# A minibinder against the putative pre-16S rRNA nuclease of Bacillus subtilis

The binder covered a largely helical surface of the putative pre-16S rRNA nuclease of Bacillus subtilis, where methionines, alanines and valines formed a hydrophobic patch with a polar rim. All structures and changes in binding described here were computed, not measured.

Target sequence: MRILGLDLGTKTLGVALSDEMGWTAQGIETIKINEAEGDYGLSRLSELIKDYTIDKIVLGFPKNMNGTVGPRGEASQTFAKVLETTYNVPVVLWDERLTTMAAEKMLIAADVSRQKRKKVIDKMAAVMILQGYLDSLN

Starting binder: SWEERFRIGRVIVLSSDSQELKAELKRILIEFKKLDARGPNDPDVIKELARIGNGFADKALDYIRENR

Co-folded model of the target and the binder:
């Protein structure tokens, strides 16, 4: 039993996978995609997870800072339906705003440049999403 | 809070290729379980958890700054 964590961007799909016990997330890969052309990287995603039984998918749910759903959140809602159909598992939308804000604040306090902060946060986004969800279960 | 800093530090390390920091994270999680079993409301346990958690968060941040 594994839980899959996903971070949908316009040019990348971040992939994280839980351990067998569902305690910790591990970053697996950042898949290059092209959302504008309808390429969500599902062929590569299926290859990455072929040897595991996925019981649930956790998909990042970006919202505007005022709590409303913008275009990125709508894209995630649409993608959640594609994932449910493709893999026949429940998909949970997970709001990562608080974790992202905390990470940004911590990196600013450590004097990490804005461009570096973006790279770091983008790299760890799928892990943040999945680990946040896993932590909420306990 | 140290809990928030540790949580972010853990994510940094789990997202990295650093086997050294991942091994340290495993040791720290075992240490946290031992400390929690001694009495999670004990002031000495609370102080030690914060010390270990903040120290790990600092190492994760050092890793970020060193890997440009």
């Amino acid at each position: 039993m594994r839980i899959l964590g996903l971070d949908l961007g316009t040019k990348t799909l971040g992939v994280a996978l839980s351990d067998e016990m569902g305690w910790t997330a591990q970053g697996i890969e950042t898949i290059k995609i092209n959302e504008a052309e309808g390429d969500y990287g599902l062929s590569r995603l299926s290859e990455l997870i072929k040897d595991y039984t996925i019981d649930k998918i956790v998909l990042g749910f970006p919202k505007n800072m005022n709590g409303t759903v913008g275009p990125r959140g709508e894209a995630s809602q649409t993608f959640a339906k594609v994932l449910e159909t493709t893999y026949n598992v429940p998909v949970v939308l997970w709001d990562e705003r608080l974790t992202t804000m905390a990470a940004e604040k911590m990196l600013i306090a450590a004097d990490v440049s804005r461009q570096k902060r973006k790279k770091v946060i983008d790299k760890m986004a799928a892990v943040m999403i999945l680990q946040g969800y896993l932590d909420s279960l306990n | 809070s140290w809990e928030e800093r540790f949580r972010i530090g853990r994510v940094i390390v789990l997202s990295s290729d650093s086997q050294e920091l991942k091994a340290e994270l495993k040791r720290i999680l075992i240490e946290f379980k031992k400390l929690d079993a001694r009495g999670p409301n004990d002031p000495d346990v609370i102080k030690e958890l914060a010390r270990i958690g903040n120290g790990f968060a600092d190492k994760a941040l050092d890793y970020i700054r060193e890997n440009r």

In binder helix 1, E4, R5 and I8 covered the target's A102, A103 and M106, while V11, I12 and S15 gathered around M124 and R10 formed a salt bridge with D135. Helix 3 reached from M106 to V120. The binder had 68 residues, so higher numbers belong to the target; lower-numbered target residues are identified as such. Each design was built from, and compared with, the best so far, called the parent sequence.

## The hydrophobic patch and the A110 to V120 region

The first design, I8V+N41D+D58N, shortened an isoleucine resting on A102, A103 and M106 and changed two residues without lasting target contacts. Predicted binding was essentially unchanged, and the parent sequence was kept. V8 reached the same partners, suggesting that the extra carbon of isoleucine was dispensable.

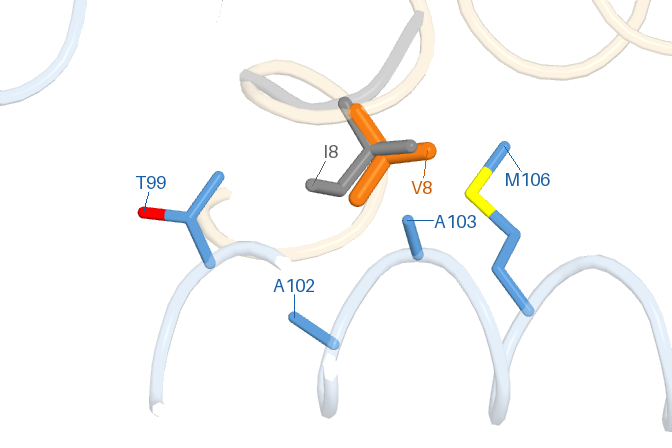
I8V beside target T99, A102, A103 and M106, with the old side chain gray, the new one orange and target residues blue. In every panel, a dashed line is a polar contact in that particular model; the description keeps to bonds found in a majority of the models.

G9M+S15M+R65L replaced a glycine that grazed M106, a serine against M124 and an arginine hydrogen-bonded to the A110 backbone. Predicted binding was far weaker, and the design was dropped. The binder could not be placed reliably; crowding by the methionines or loss of the hydrogen bond may have contributed.

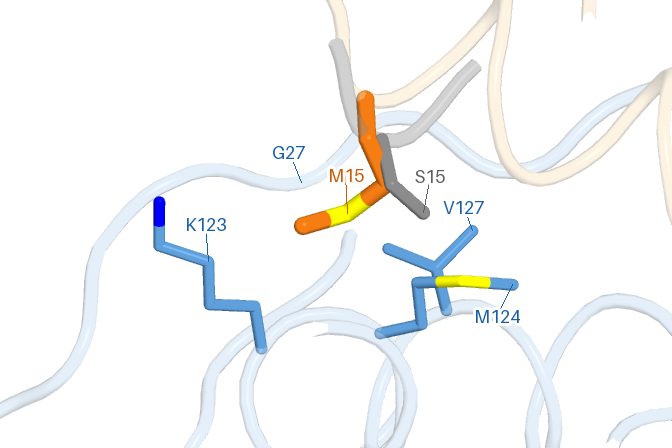
S15M with target G27, K123, M124 and V127.

I8T+S15A+R65K altered the isoleucine on the A102 patch, the serine on M124 and the arginine at A110. It was expected to reduce affinity and was not retained. K65 kept the hydrogen bond and A15 added V127, but T8 and E4 both lost A102, and R68 approached the like-charged K119. Polar threonine may have suited the nonpolar patch poorly.

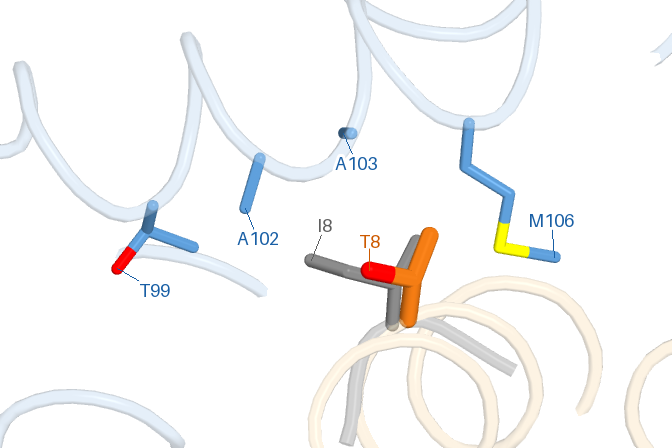
I8T facing target T99, A102, A103 and M106.

In E4F+I64W+N67Q, the original E4 lay on A102, I64 lay on V112 and V120, and both I64 and N67 made backbone hydrogen bonds to K116. The combination was predicted to be severely damaging and was discarded. No dependable model emerged, although tryptophan was plausibly too bulky for its site.

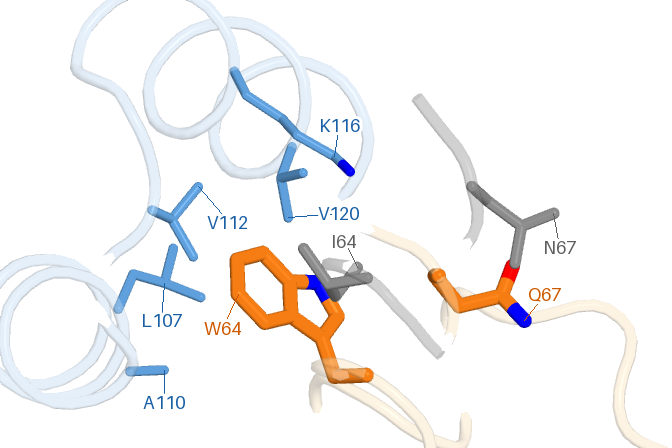
I64W and N67Q near target L107, A110, V112, K116 and V120.

R5V+R65I removed the arginines that leaned on M106 and bonded to the A110 backbone. Predicted binding was greatly reduced, so the parent sequence stood. V5 still touched M106, I65 reached V112 and K116, and L14 gained a backbone bond with target G27. However, L61 and position 65 both left A110, and I64 lost its K116 bond. Isoleucine's side chain cannot donate a hydrogen bond, which may have loosened helix 3.

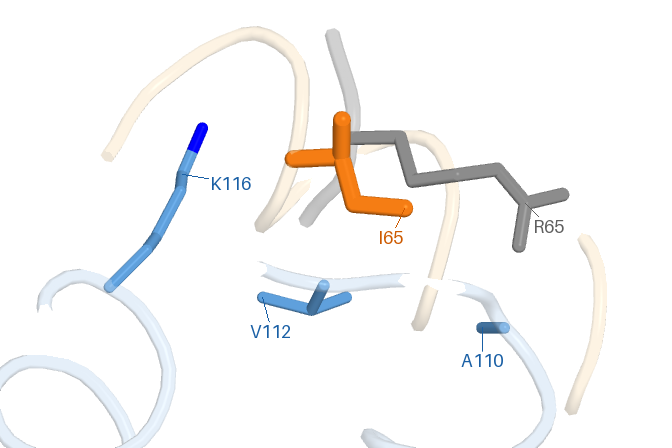
R65I beside target A110, V112 and K116.

I8T+S15A+I64V changed the residues on the A102 patch, on M124, and against V112 and V120, respectively. It was predicted to weaken binding and was set aside. V64 kept only its backbone bond to K116, and T8 and E4 again lost A102. That recurrence cast suspicion on threonine, though S15A accompanied it both times.

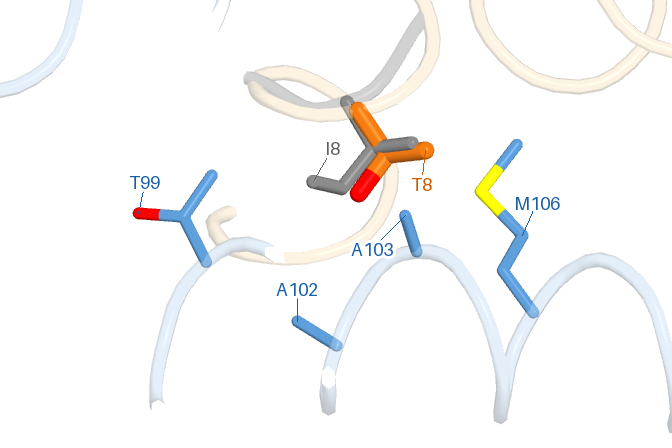
I8T with target T99, A102, A103 and M106.

## Around M124, V127 and Q131

V11D+I64V+R65K replaced a valine among M124, V127, M128 and Q131, along with the helix 3 residues at V112, V120 and A110. Predicted binding was stronger, and this became the parent sequence. D11 gave up M124, L14 and S15 gained V127, V64 lay against V112, K116 and V120, and K65 kept the A110 bond while touching A110 and V112. A small resettling of both helices may have helped, but the contacts did not explain why aspartate was accepted on so nonpolar a surface.

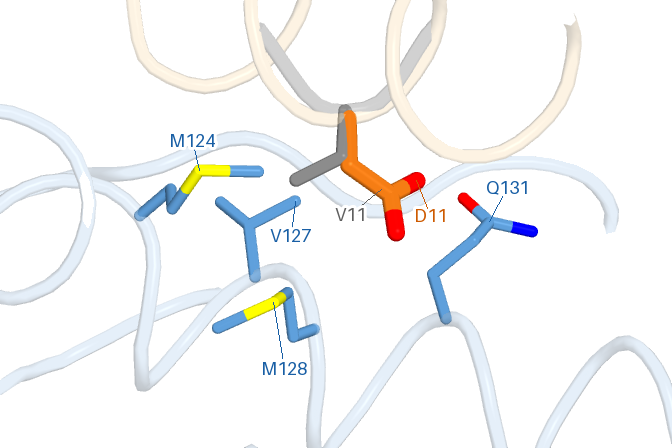
V11D among target M124, V127, M128 and Q131.

I8V+S15A+K26Y trimmed the residues on the A102 patch and on M124 and V127, and replaced a helix 2 lysine that had no stable partner. Predicted binding improved, and all three substitutions were carried forward. V8 and A15 preserved the existing contacts, while Y26 lay against target W23 and T24 and hydrogen-bonded to target T24 and Q26. Tyrosine, offering both a ring and a hydroxyl, was the likeliest contributor, although it was not tested alone.

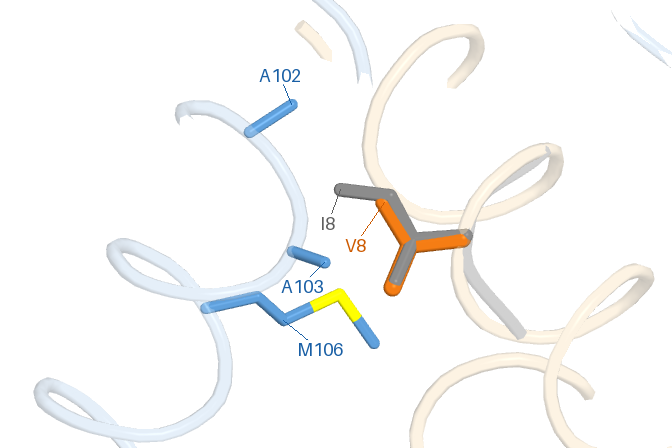
I8V against target A102, A103 and M106.

In R7K+D11L+R68M, the two arginines had only brushed D135 and K116, whereas D11 touched V127, M128 and Q131. The design was predicted to be tolerated, without displacing the parent sequence. L11 kept the same partners, M68 reached K119, V120 and K123, and helix 2 gained contacts. Losses at E4, I12 and A15 may have offset these additions.

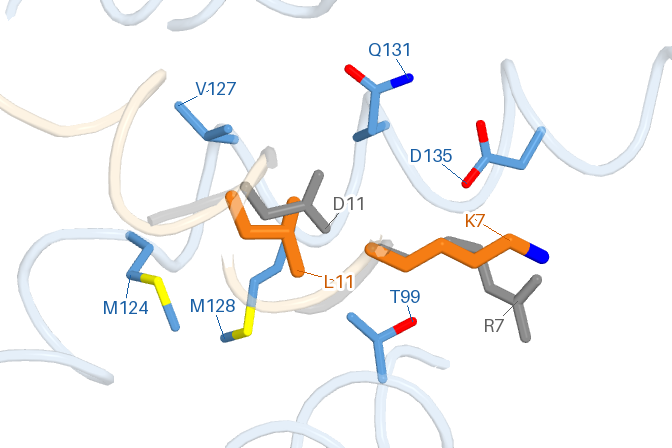
D11L and R7K near target T99, M124, V127, M128, Q131 and D135.

R5M+R10T+K65Y exchanged the arginine on M106, the arginine that lay on Q131 and paired with D135, and the lysine bonded to A110. It was expected to reduce affinity sharply and was rejected. The binder's position became uncertain. Threonine could not sustain the salt bridge, but any of the substitutions might have been responsible.

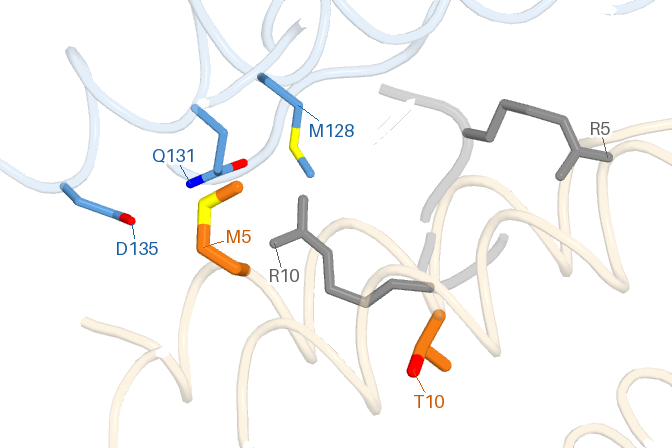
R5M and R10T with target M128, Q131 and D135, the old binder overlaid on the new pose.

## The flanks at K123, W23 and M106

R7K+R68M revisited the arginines marginally in contact with D135 and K116. Predicted binding stayed about level, and neither substitution was kept. M68 settled on V120 and K123, and I30 met target W23, but V64 lost V120 and Y26 lost target W23. Contacts appeared to have been traded rather than added.

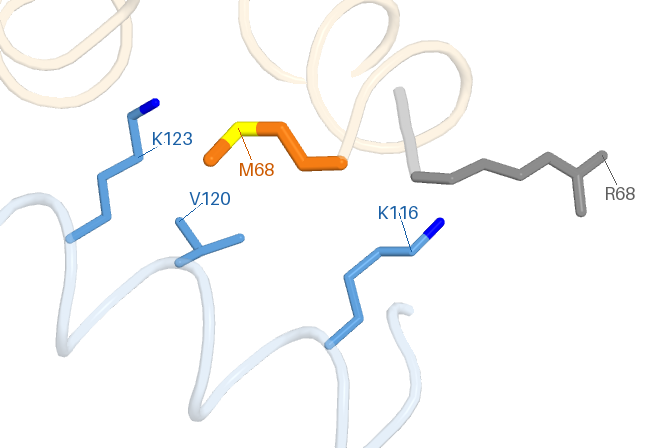
R68M beside target K116, V120 and K123.

R5W+A15Q+Y26T affected the arginine on M106, the alanine on M124 and V127, and the tyrosine at target W23, T24 and Q26. Predicted binding was much weaker, and the parent sequence remained. Without a trustworthy structure, one could only infer that the larger residues crowded helix 1 or that threonine lacked tyrosine's reach.

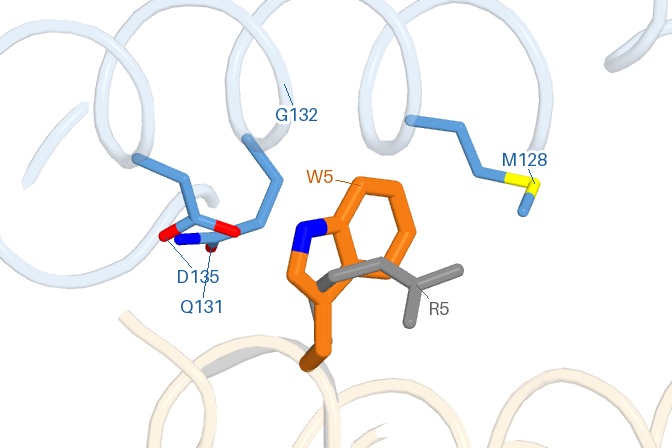
R5W with target M128, Q131, G132 and D135, the old binder overlaid on the new pose.

A57V+L61K changed an alanine at the edge of M106 and a leucine covering M106 and A110. The pair was predicted to be damaging and was not adopted. Both new residues kept those contacts and helix 3 gained others, but R5 lost M106, and D11 and L14 lost V127. A charge on this hydrophobic surface, or the bulkier valine, may have shifted the binder at the expense of helix 1.

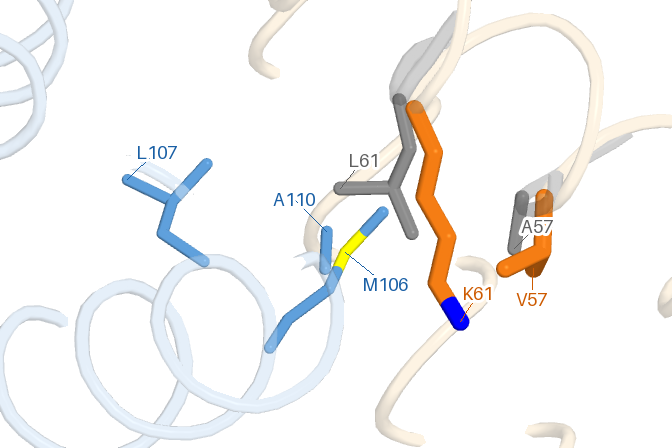
L61K and A57V facing target M106, L107 and A110.

E4N+R5W+S16Q replaced the residues on A102 and M106 and a loop serine that skimmed K123. It was predicted to weaken binding greatly and went no further. The modelled arrangement was too uncertain to interpret, although a second large loss involving R5W suggested that tryptophan fitted poorly there.

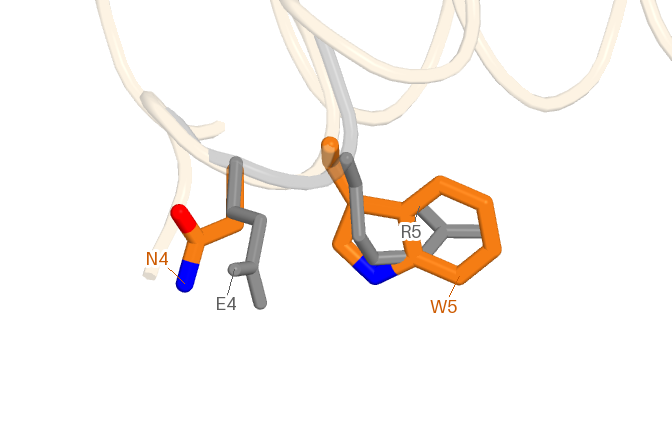
E4N and R5W, the old binder overlaid on the new pose, with no target residue near enough to draw.

V8I+K33I+K65Q altered the valine on the A102 patch, a lysine lying on target W23 and the lysine bonded to A110. Predicted binding was heavily reduced, and the design was abandoned. No reliable complex was obtained. Because isoleucine had served at position 8 earlier, the loss of one or both lysines was the more probable cause.

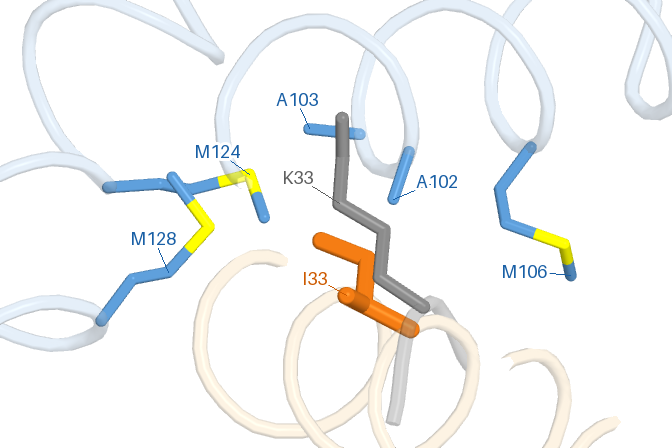
K33I with target A102, A103, M106, M124 and M128, the old binder overlaid on the new pose.

## The ends of the binder chain

D17E+R68M changed two loop residues with only glancing contacts, to K123 and K116 respectively. It was expected to enhance affinity and became the parent sequence. E17 had no persistent partner, M68 rested on V120 and K123, and the backbone bond to K116 passed from V64 and N67 to K65. Methionine probably extended the hydrophobic contact, this time without V64 losing V120. It had brought no net gain alongside R7K, however, so any benefit seemed to depend on context.

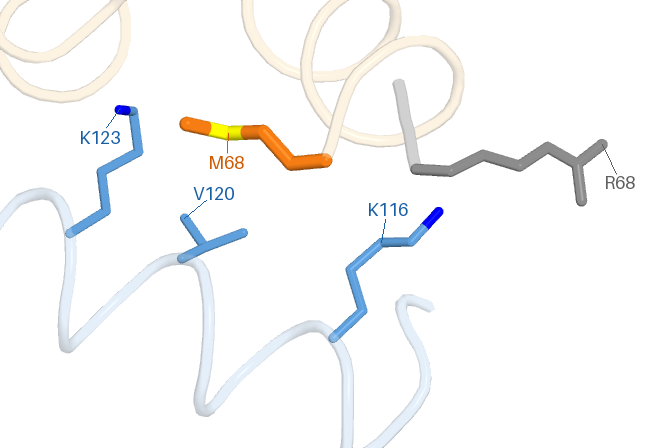
R68M with target K116, V120 and K123.

In E4T+K33R+N67F, the outgoing glutamate touched A102, the lysine touched target W23, and the asparagine no longer had a regular contact. Predicted binding was practically unchanged, and the parent sequence was retained. T4 and R33 only grazed their partners, and F67 found none. Small gains at V64 and K65 may have compensated.

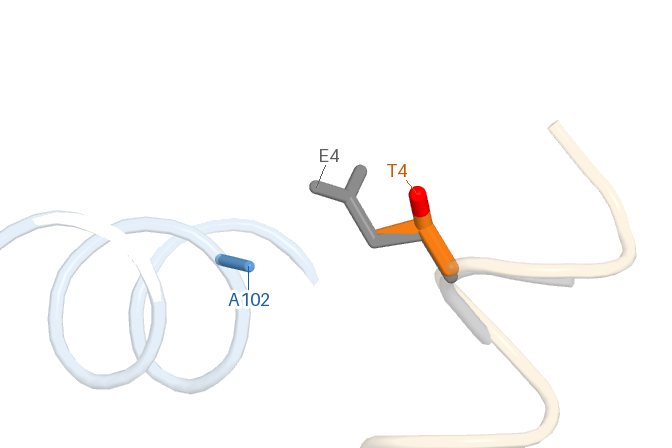
E4T beside target A102.

E4T+D11N+A23E replaced the glutamate on A102, the aspartate on V127, M128 and Q131, and a binder alanine without a settled contact. It was predicted to be tolerated but offered no clear advantage and was not kept. N11 held only Q131, T4 scarcely reached A102, and K22 and M68 lost target Q26 and K123, respectively. New contacts, including a hydrogen bond from Y26 to target D19, perhaps balanced these losses. A negative charge at position 11 appeared unnecessary.

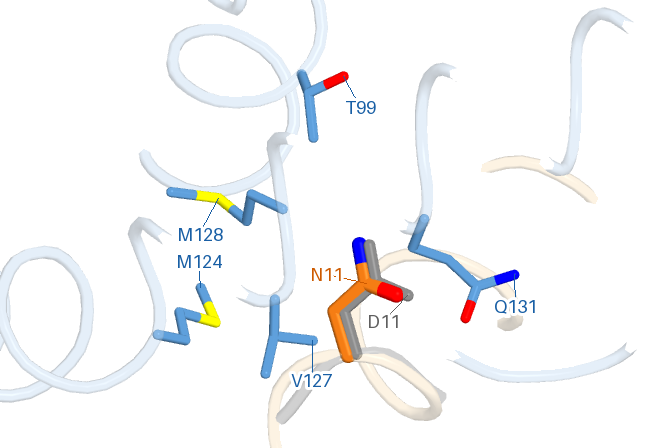
D11N near target T99, M124, V127, M128 and Q131.

## The interface as a whole

The best design carried I8V+V11D+S15A+D17E+K26Y+I64V+R65K+R68M. Its predicted binding was far stronger than that of the starting binder, and its interface was modelled with confidence.

Final sequence: SWEERFRVGRDIVLASESQELKAELYRILIEFKKLDARGPNDPDVIKELARIGNGFADKALDYVKENM

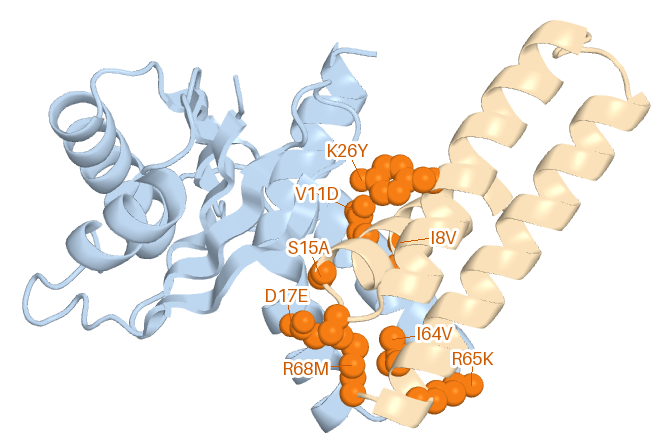
The final complex, with the target pale blue, the binder pale orange and side chains that differ from the start as orange spheres.

The predictions favored compact nonpolar side chains where helix 1 crossed the hydrophobic patch: valine or isoleucine at position 8, I12 on M124, and a small residue, alanine or serine, at 15. R5 on M106 and R10 paired with D135 flanked this core. Position 11 was permissive, accepting aspartate, leucine or asparagine. On helix 2, the favored arrangement placed Y26, L29 and K33 around target W23, with K22 and Y26 bonding to target Q26. At the C-terminal end, it combined aliphatic residues at 61 and 64, methionine at 68, and lysine or arginine at 65 to hydrogen-bond with the A110 backbone.

Every design that replaced R5, or removed the positive charge at 65, had far weaker predicted binding. The predictions also disfavored designs with threonine at 8, 10 or 26, a long side chain at 15, lysine at 61 or tryptophan at 64. Since substitutions always came in groups, these preferences remained inferences about the individual positions.